Scientist: The surface our binder covers on acyl carrier protein, from Rhodobacterales, is a greasy patch on its helices, edged by acidic residues. The binder is a small three-helix protein of 85 residues. These are the two chains.
Target sequence: MPDTITQPALAEILADALADIVETSSGTRPATVNRDASLTSFGLDSLAMVNLVTLIEERLDIELEPELAFNYPTINALADFIGQMQRVPHAQE
Starting binder: SLDTSDPYVQKKALELLAFHLLKRLQLQEAGEDTSFYDFMIYSLKDFIGQVSAQELYNFIKKRYPDESDDTIRKMVEIAMEFRNA

Predicted structure:
């Protein structure tokens, strides 16, 4: 049976992944992540963005095109897209 | 950190490279500032160095089959400039 993950739960998972990547890049984990800030405002280059997308894929057990982080460029926007993608009936067929 | 020799990582990096190349080309042809995408493409320089121009062309063609061959050739030319920089 498919499980539906709510947008707040998705946003939390994505923000936690972003915090992990920022810590890897800067050496310091941010205490909070502004979920409406542009992902590029965290100073991530393309390699860090690939790392972020791959980490999100692992934690959500999904496949994502990496350009989605640029088309939906905030945690909340990306979480909304992923949540919408997961709610299509019988997409699992 | 990310294993840049992992084929899955290489595939993701090349997918993102193709996206950045197309956006950069579109901005260039519109006479608009390309500096953001120049930075993002440069940060993938090591992955550009892992493929031949022909391999990159074939990868982009498969990913963007509706783009003209001329567009794809221009994208590859941009990538080769970054590899040689």
């Amino acid at each position: 049976m498919p499980d539906t993950i709510t947008q707040p739960a998705l946003a939390e998972i994505l923000a936690d992944a972003l915090a992990d990547i920022v810590e890897t890049s800067s050496g310091t984990r941010p205490a909070t992540v502004n979920r409406d800030a542009s992902l590029t405002s965290f100073g991530l280059d393309s390699l860090a963005m690939v790392n972020l997308v791959t980490l999100i894929e692992e934690r959500l057990d999904i496949e994502l095109e990496p350009e989605l982080a640029f088309n939906y460029p905030t945690i909340n926007a990306l979480a909304d897209f992923i949540g919408q993608m997961q709610r299509v009936p019988h997409a699992q067929e | 950190s990310l294993d840049t020799s992992d084929p899955y990582v290489q595939k993701k990096a090349l997918e993102l490279l193709a996206f950045h190349l197309l956006k950069r080309l579109q901005l260039q042809e519109a006479g608009e500032d390309t500096s953001f995408y120049d930075f993002m493409i440069y940060s993938l320089k090591d992955f550009i160095g892992q493929v031949s121009a022909q391999e990159l062309y074939n990868f982009i063609k498969k990913r963007y089959p509706d783009e003209s061959d001329d567009t794809i050739r221009k994208m590859v030319e941009i990538a080769m400039e970054f590899r040689n920089a």
Which residues meet?

Colleague: The target offers Leu47, Val50, Pro66 and Phe70 as its greasy part, Ser46 as a polar spot among them, and Glu57, Glu65 and Glu67 as acids. The binder's first helix lays Leu16 and Phe19 on the greasy part and brings Lys12 to Glu57. Its second helix works around Ser46. All of this is computed: a structure prediction model's interface score, not a laboratory assay, decides how each swap is judged.

Scientist: Round one is Phe19Val + Leu44Arg. In the starting design, Phe19 on helix 1 touches the target's Glu67 and Phe70, and Leu44 on helix 2 touches its Ser46. What happens?

Colleague: The pair is predicted to impair binding severely, so the start remains the current lead. Neither new residue is placed with confidence, so there are no new contacts to read. Valine is smaller than phenylalanine and arginine brings charge to a greasy position; either could hurt, and the round can't separate them.

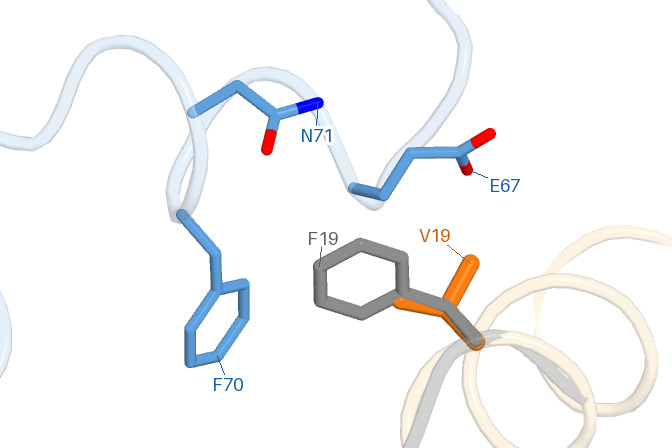
Close-up of Phe19Val laid onto the earlier design's pose, with the old side chain gray, the new one orange, and the target's Glu67, Phe70 and Asn71 blue. Dashes in these pictures mark polar contacts in a single prediction; the text goes by what most predictions agree on, which may be fewer bonds.

Scientist: Next, Glu15Gln, on helix 1, where the glutamate rests against the target's Pro66.

Colleague: Binding is predicted to stay about the same, and the lead stands. Glutamine keeps the Pro66 contact and adds a hydrogen bond to the target's Glu65. Losing a negative charge near an acid looks sensible, but the prediction shows no clear gain from it.

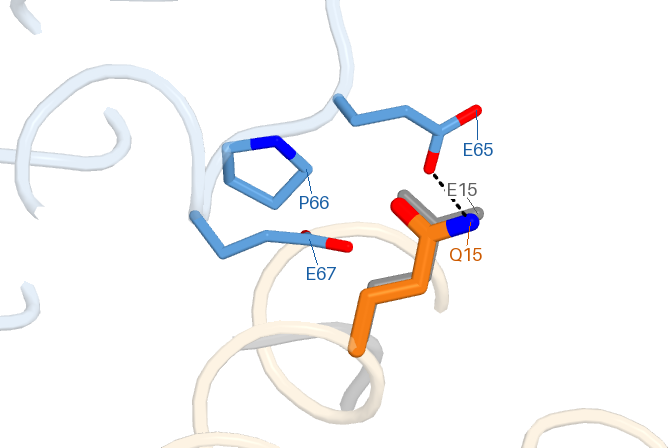
Close-up of Glu15Gln with the target's Glu65, Pro66 and Glu67.

Scientist: Round three is His20Arg + Met40Tyr. His20 hydrogen-bonds to the target's Ser46 and touches Phe70; Met40, across on helix 2, touches Asp45, Ser46 and Phe70.

Colleague: This one is predicted to impair binding severely, and it is dropped. The model doesn't place either new side chain confidently, so the contacts can't say why, or which swap is to blame.

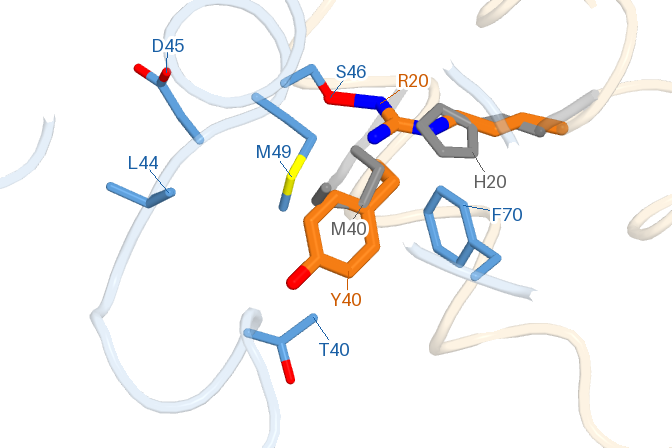
Close-up of His20Arg and Met40Tyr with the target's Thr40, Leu44, Asp45, Ser46, Met49 and Phe70.

Scientist: Now Leu16Ala. That leucine sits mid-helix 1, against the target's Ser46, Pro66 and Phe70.

Colleague: The swap is predicted to impair binding, so the lead is unchanged. Alanine reaches only Pro66, and hydrogen bonds from Met40 and Ser43 to Ser46 disappear as well. The likely reason is size: alanine is too small to cover what leucine covered.

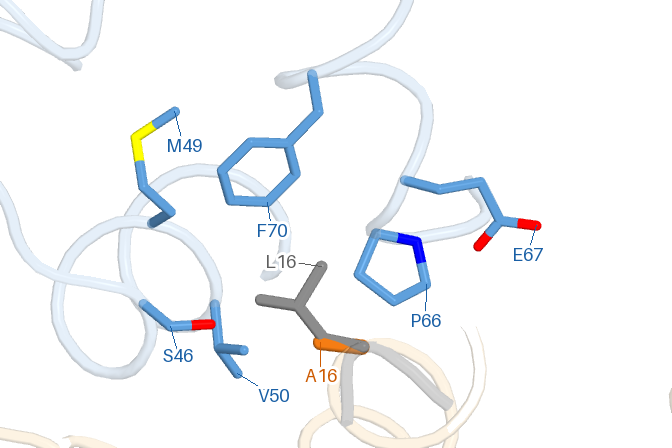
Close-up of Leu16Ala with the target's Ser46, Met49, Val50, Pro66, Glu67 and Phe70.

Scientist: And Leu16Met, which keeps a greasy side chain of similar bulk?

Colleague: It too is predicted to impair binding, and the leucine stays. Methionine holds all the old contacts and adds the target's Met49 and Val50, so the contacts don't explain the loss. More neighbors don't guarantee a better prediction.

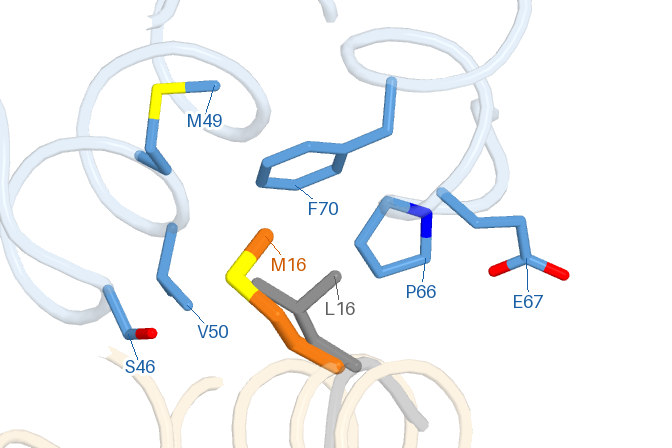
Close-up of Leu16Met with the target's Ser46, Met49, Val50, Pro66, Glu67 and Phe70.

Scientist: Round six is Leu16Thr + Phe47Ser. Phe47, near the end of helix 2, touches the target's Leu47.

Colleague: Together they are predicted to impair binding severely, and neither is kept. Threonine touches Val50 and Phe70 but loses Ser46 and Pro66, while Ser47 makes no lasting contact with the target. Both swaps put a small polar side chain where a large greasy one was, which probably costs buried greasy surface, though the split between them is unknown.

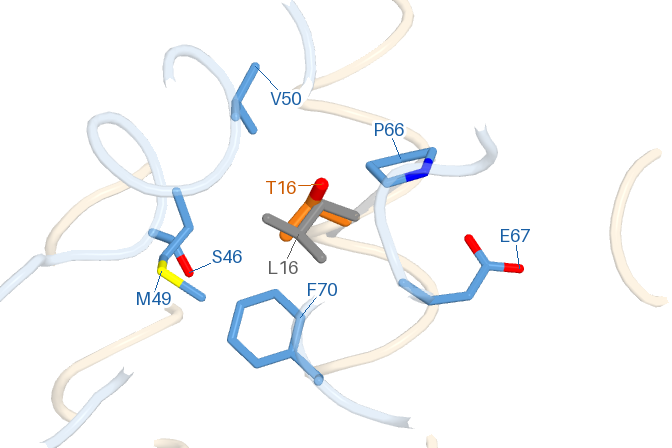
Close-up of Leu16Thr with the target's Ser46, Met49, Val50, Pro66, Glu67 and Phe70.

Scientist: What about Tyr8Asp? Tyr8, early in helix 1, hydrogen-bonds to the target's Glu57 and lies against it.

Colleague: Aspartate is predicted to impair binding, so Tyr8 stays. The new residue finds no steady partner, and Lys12 loses its hydrogen bond to the backbone of the target's Leu64. A negative side chain is probably a poor match for a site beside Glu57.

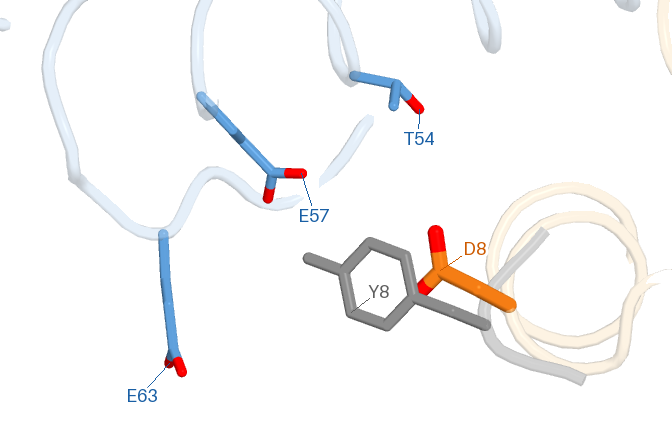
Close-up of Tyr8Asp with the target's Thr54, Glu57 and Glu63.

Scientist: One turn along is Lys12Ile. The lysine forms a salt bridge with Glu57, hydrogen-bonds to Leu64's backbone and touches Pro66.

Colleague: Isoleucine is predicted to impair binding severely; the lysine remains. The new side chain keeps Pro66 and gains the target's Val50 and Val53, but both polar links are gone. Losing the positive charge beside an acid may be part of the cost, though the branched shape of isoleucine could matter too.

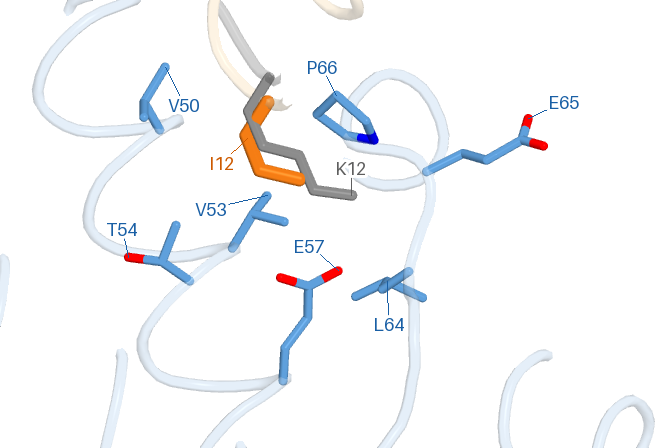
Close-up of Lys12Ile with the target's Val50, Val53, Thr54, Glu57, Leu64, Glu65 and Pro66.

Scientist: Then Phe19Met + Arg63Glu. Arg63, on helix 3, forms salt bridges with the target's Glu65 and Glu67.

Colleague: Little change in binding is predicted, and the lead holds. Met19 still touches Glu67 and Phe70. Glu63 swaps the salt bridges for a like charge near Glu67, which ought to be unfavorable, yet the pair shows no clear penalty. The contacts don't settle whether one swap offsets the other.

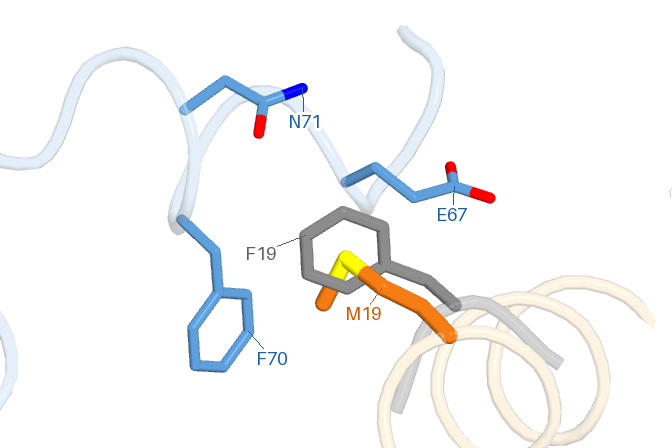
Close-up of Phe19Met with the target's Glu67, Phe70 and Asn71.

Scientist: Round ten is Leu44Met, at the helix 2 position beside Ser46.

Colleague: It is predicted to impair binding, so Leu44 is retained. Methionine keeps the Ser46 contact, but nearby Phe47 lets go of the target's Leu47. That lost greasy contact may contribute.

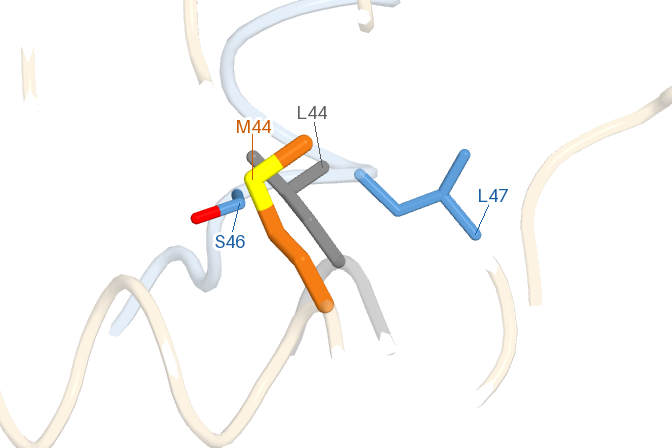
Close-up of Leu44Met with the target's Ser46 and Leu47.

Scientist: Next, Ala13Thr + Phe19His. Ala13, on helix 1, only just reaches the target's Val50.

Colleague: The two are predicted to leave binding about where it was, and they aren't carried forward. Thr13 makes only slight contact with Leu47 and Val50, and His19 still touches Glu67 and Phe70. An aromatic ring is kept at position 19, which may help explain the small effect.

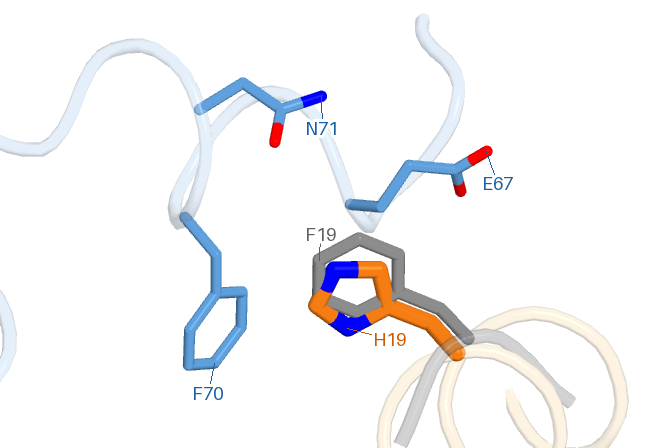
Close-up of Phe19His with the target's Glu67, Phe70 and Asn71.

Scientist: Now Met40Tyr by itself, with His20 left in place.

Colleague: Alone, it is predicted to improve binding, and it becomes the current lead. Tyr40 keeps Asp45, Ser46, Phe70 and the hydrogen bond from its own backbone to Ser46, and adds the target's Thr40. A broad aromatic side chain probably covers this spot better. Since the same tyrosine failed alongside His20Arg, the arginine looks like the harmful partner in that earlier pair.

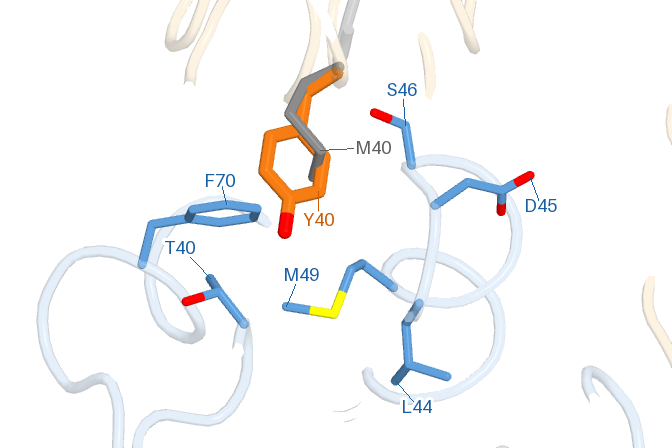
Close-up of Met40Tyr with the target's Thr40, Leu44, Asp45, Ser46, Met49 and Phe70.

Scientist: On that Tyr40 lead, the round is Ala13Leu + His20Leu. His20 now touches only Phe70.

Colleague: The pair is predicted to improve binding again, and both swaps join the lead. Leu13 settles against the target's Leu47 and Val50, and Leu20 keeps Phe70. Greasy side chains plausibly suit these greasy neighbors, but the two came together, so neither can claim the gain.

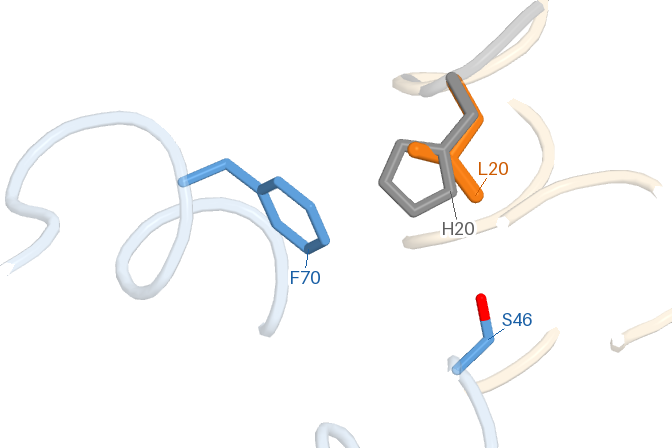
Close-up of His20Leu with the target's Ser46 and Phe70.

Scientist: Phe36Ala comes next. Phe36, on helix 2, touches the target's Thr40 and Phe70.

Colleague: Binding is predicted to be nearly unaffected, and the lead keeps its phenylalanine. Alanine has no steady contact with the target, so those touches seem to add little here.

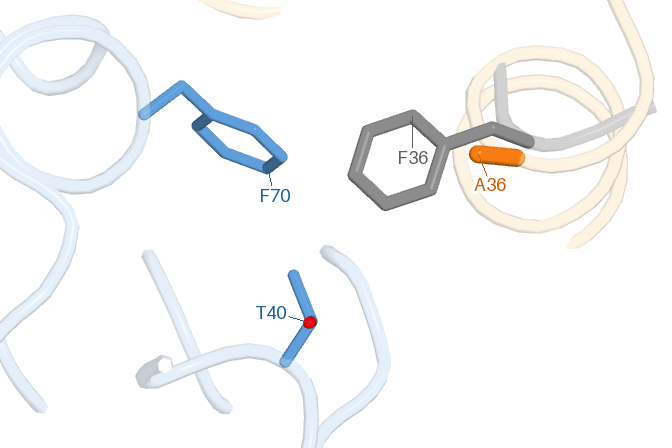
Close-up of Phe36Ala with the target's Thr40 and Phe70.

Scientist: Then Lys12Leu + Glu15Leu, which takes two charges off helix 1.

Colleague: No real change in binding is predicted, and the lead is kept. Leu12 gives up the links to Glu57 and Leu64 but touches Val50 and Pro66; Leu15 stays on Pro66. This tempers the lesson from Lys12Ile: losing the lysine's polar links isn't always costly. The contacts don't show whether the leucine, its partner swap or the newer lead makes the difference.

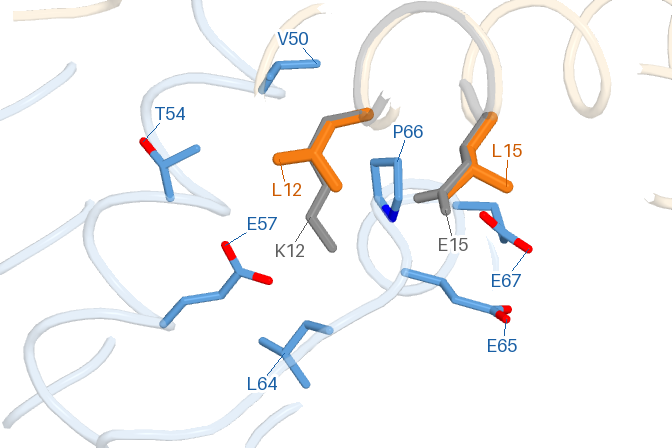
Close-up of Lys12Leu and Glu15Leu with the target's Val50, Thr54, Glu57, Leu64, Glu65, Pro66 and Glu67.

Scientist: And Glu15Tyr + Leu20Ala?

Colleague: That combination is predicted to impair binding, so neither swap is adopted. Tyr15 touches Glu65 and Pro66, but Ala20 loses Phe70. The shortened side chain at 20 may be the weak point, though the pair doesn't prove it.

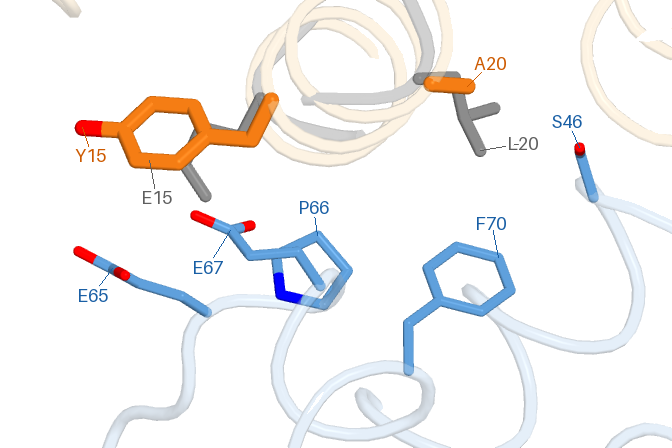
Close-up of Glu15Tyr and Leu20Ala with the target's Ser46, Glu65, Pro66, Glu67 and Phe70.

Scientist: So which design stands as the best overall?

Colleague: The one carrying Met40Tyr, Ala13Leu and His20Leu. It is predicted to bind far better than the start, with a confidently modelled interface.
Best design: SLDTSDPYVQKKLLELLAFLLLKRLQLQEAGEDTSFYDFYIYSLKDFIGQVSAQELYNFIKKRYPDESDDTIRKMVEIAMEFRNA

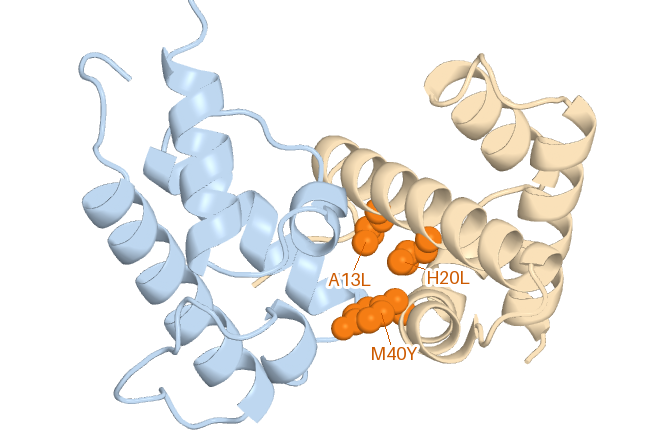
The whole final complex, with the target pale blue, the binder pale orange, and the side chains that differ from the start as orange spheres.

Scientist: What does this target want from a binder?

Colleague: The predictions favor a greasy core on helix 1. Position 16 wants leucine: alanine and methionine each did worse, and threonine did badly in a pair. Leucines at 13 and 20 suit Leu47, Val50 and Phe70, though they were only tested together. Arginine at 20 is best avoided.

On helix 2, position 40 favors tyrosine beside Ser46 and Phe70, and position 44 favors leucine over methionine. Position 36 tolerates alanine.

Near Glu57, keep Tyr8 rather than an acid. Lysine at 12 is the safer choice over isoleucine, although leucine passed in a pair. Positions 15 and 19 look more forgiving: glutamine works at 15, and methionine or histidine passed at 19 in pairs. Arg63 has a sensible charge for Glu65 and Glu67, but its value remains unproven.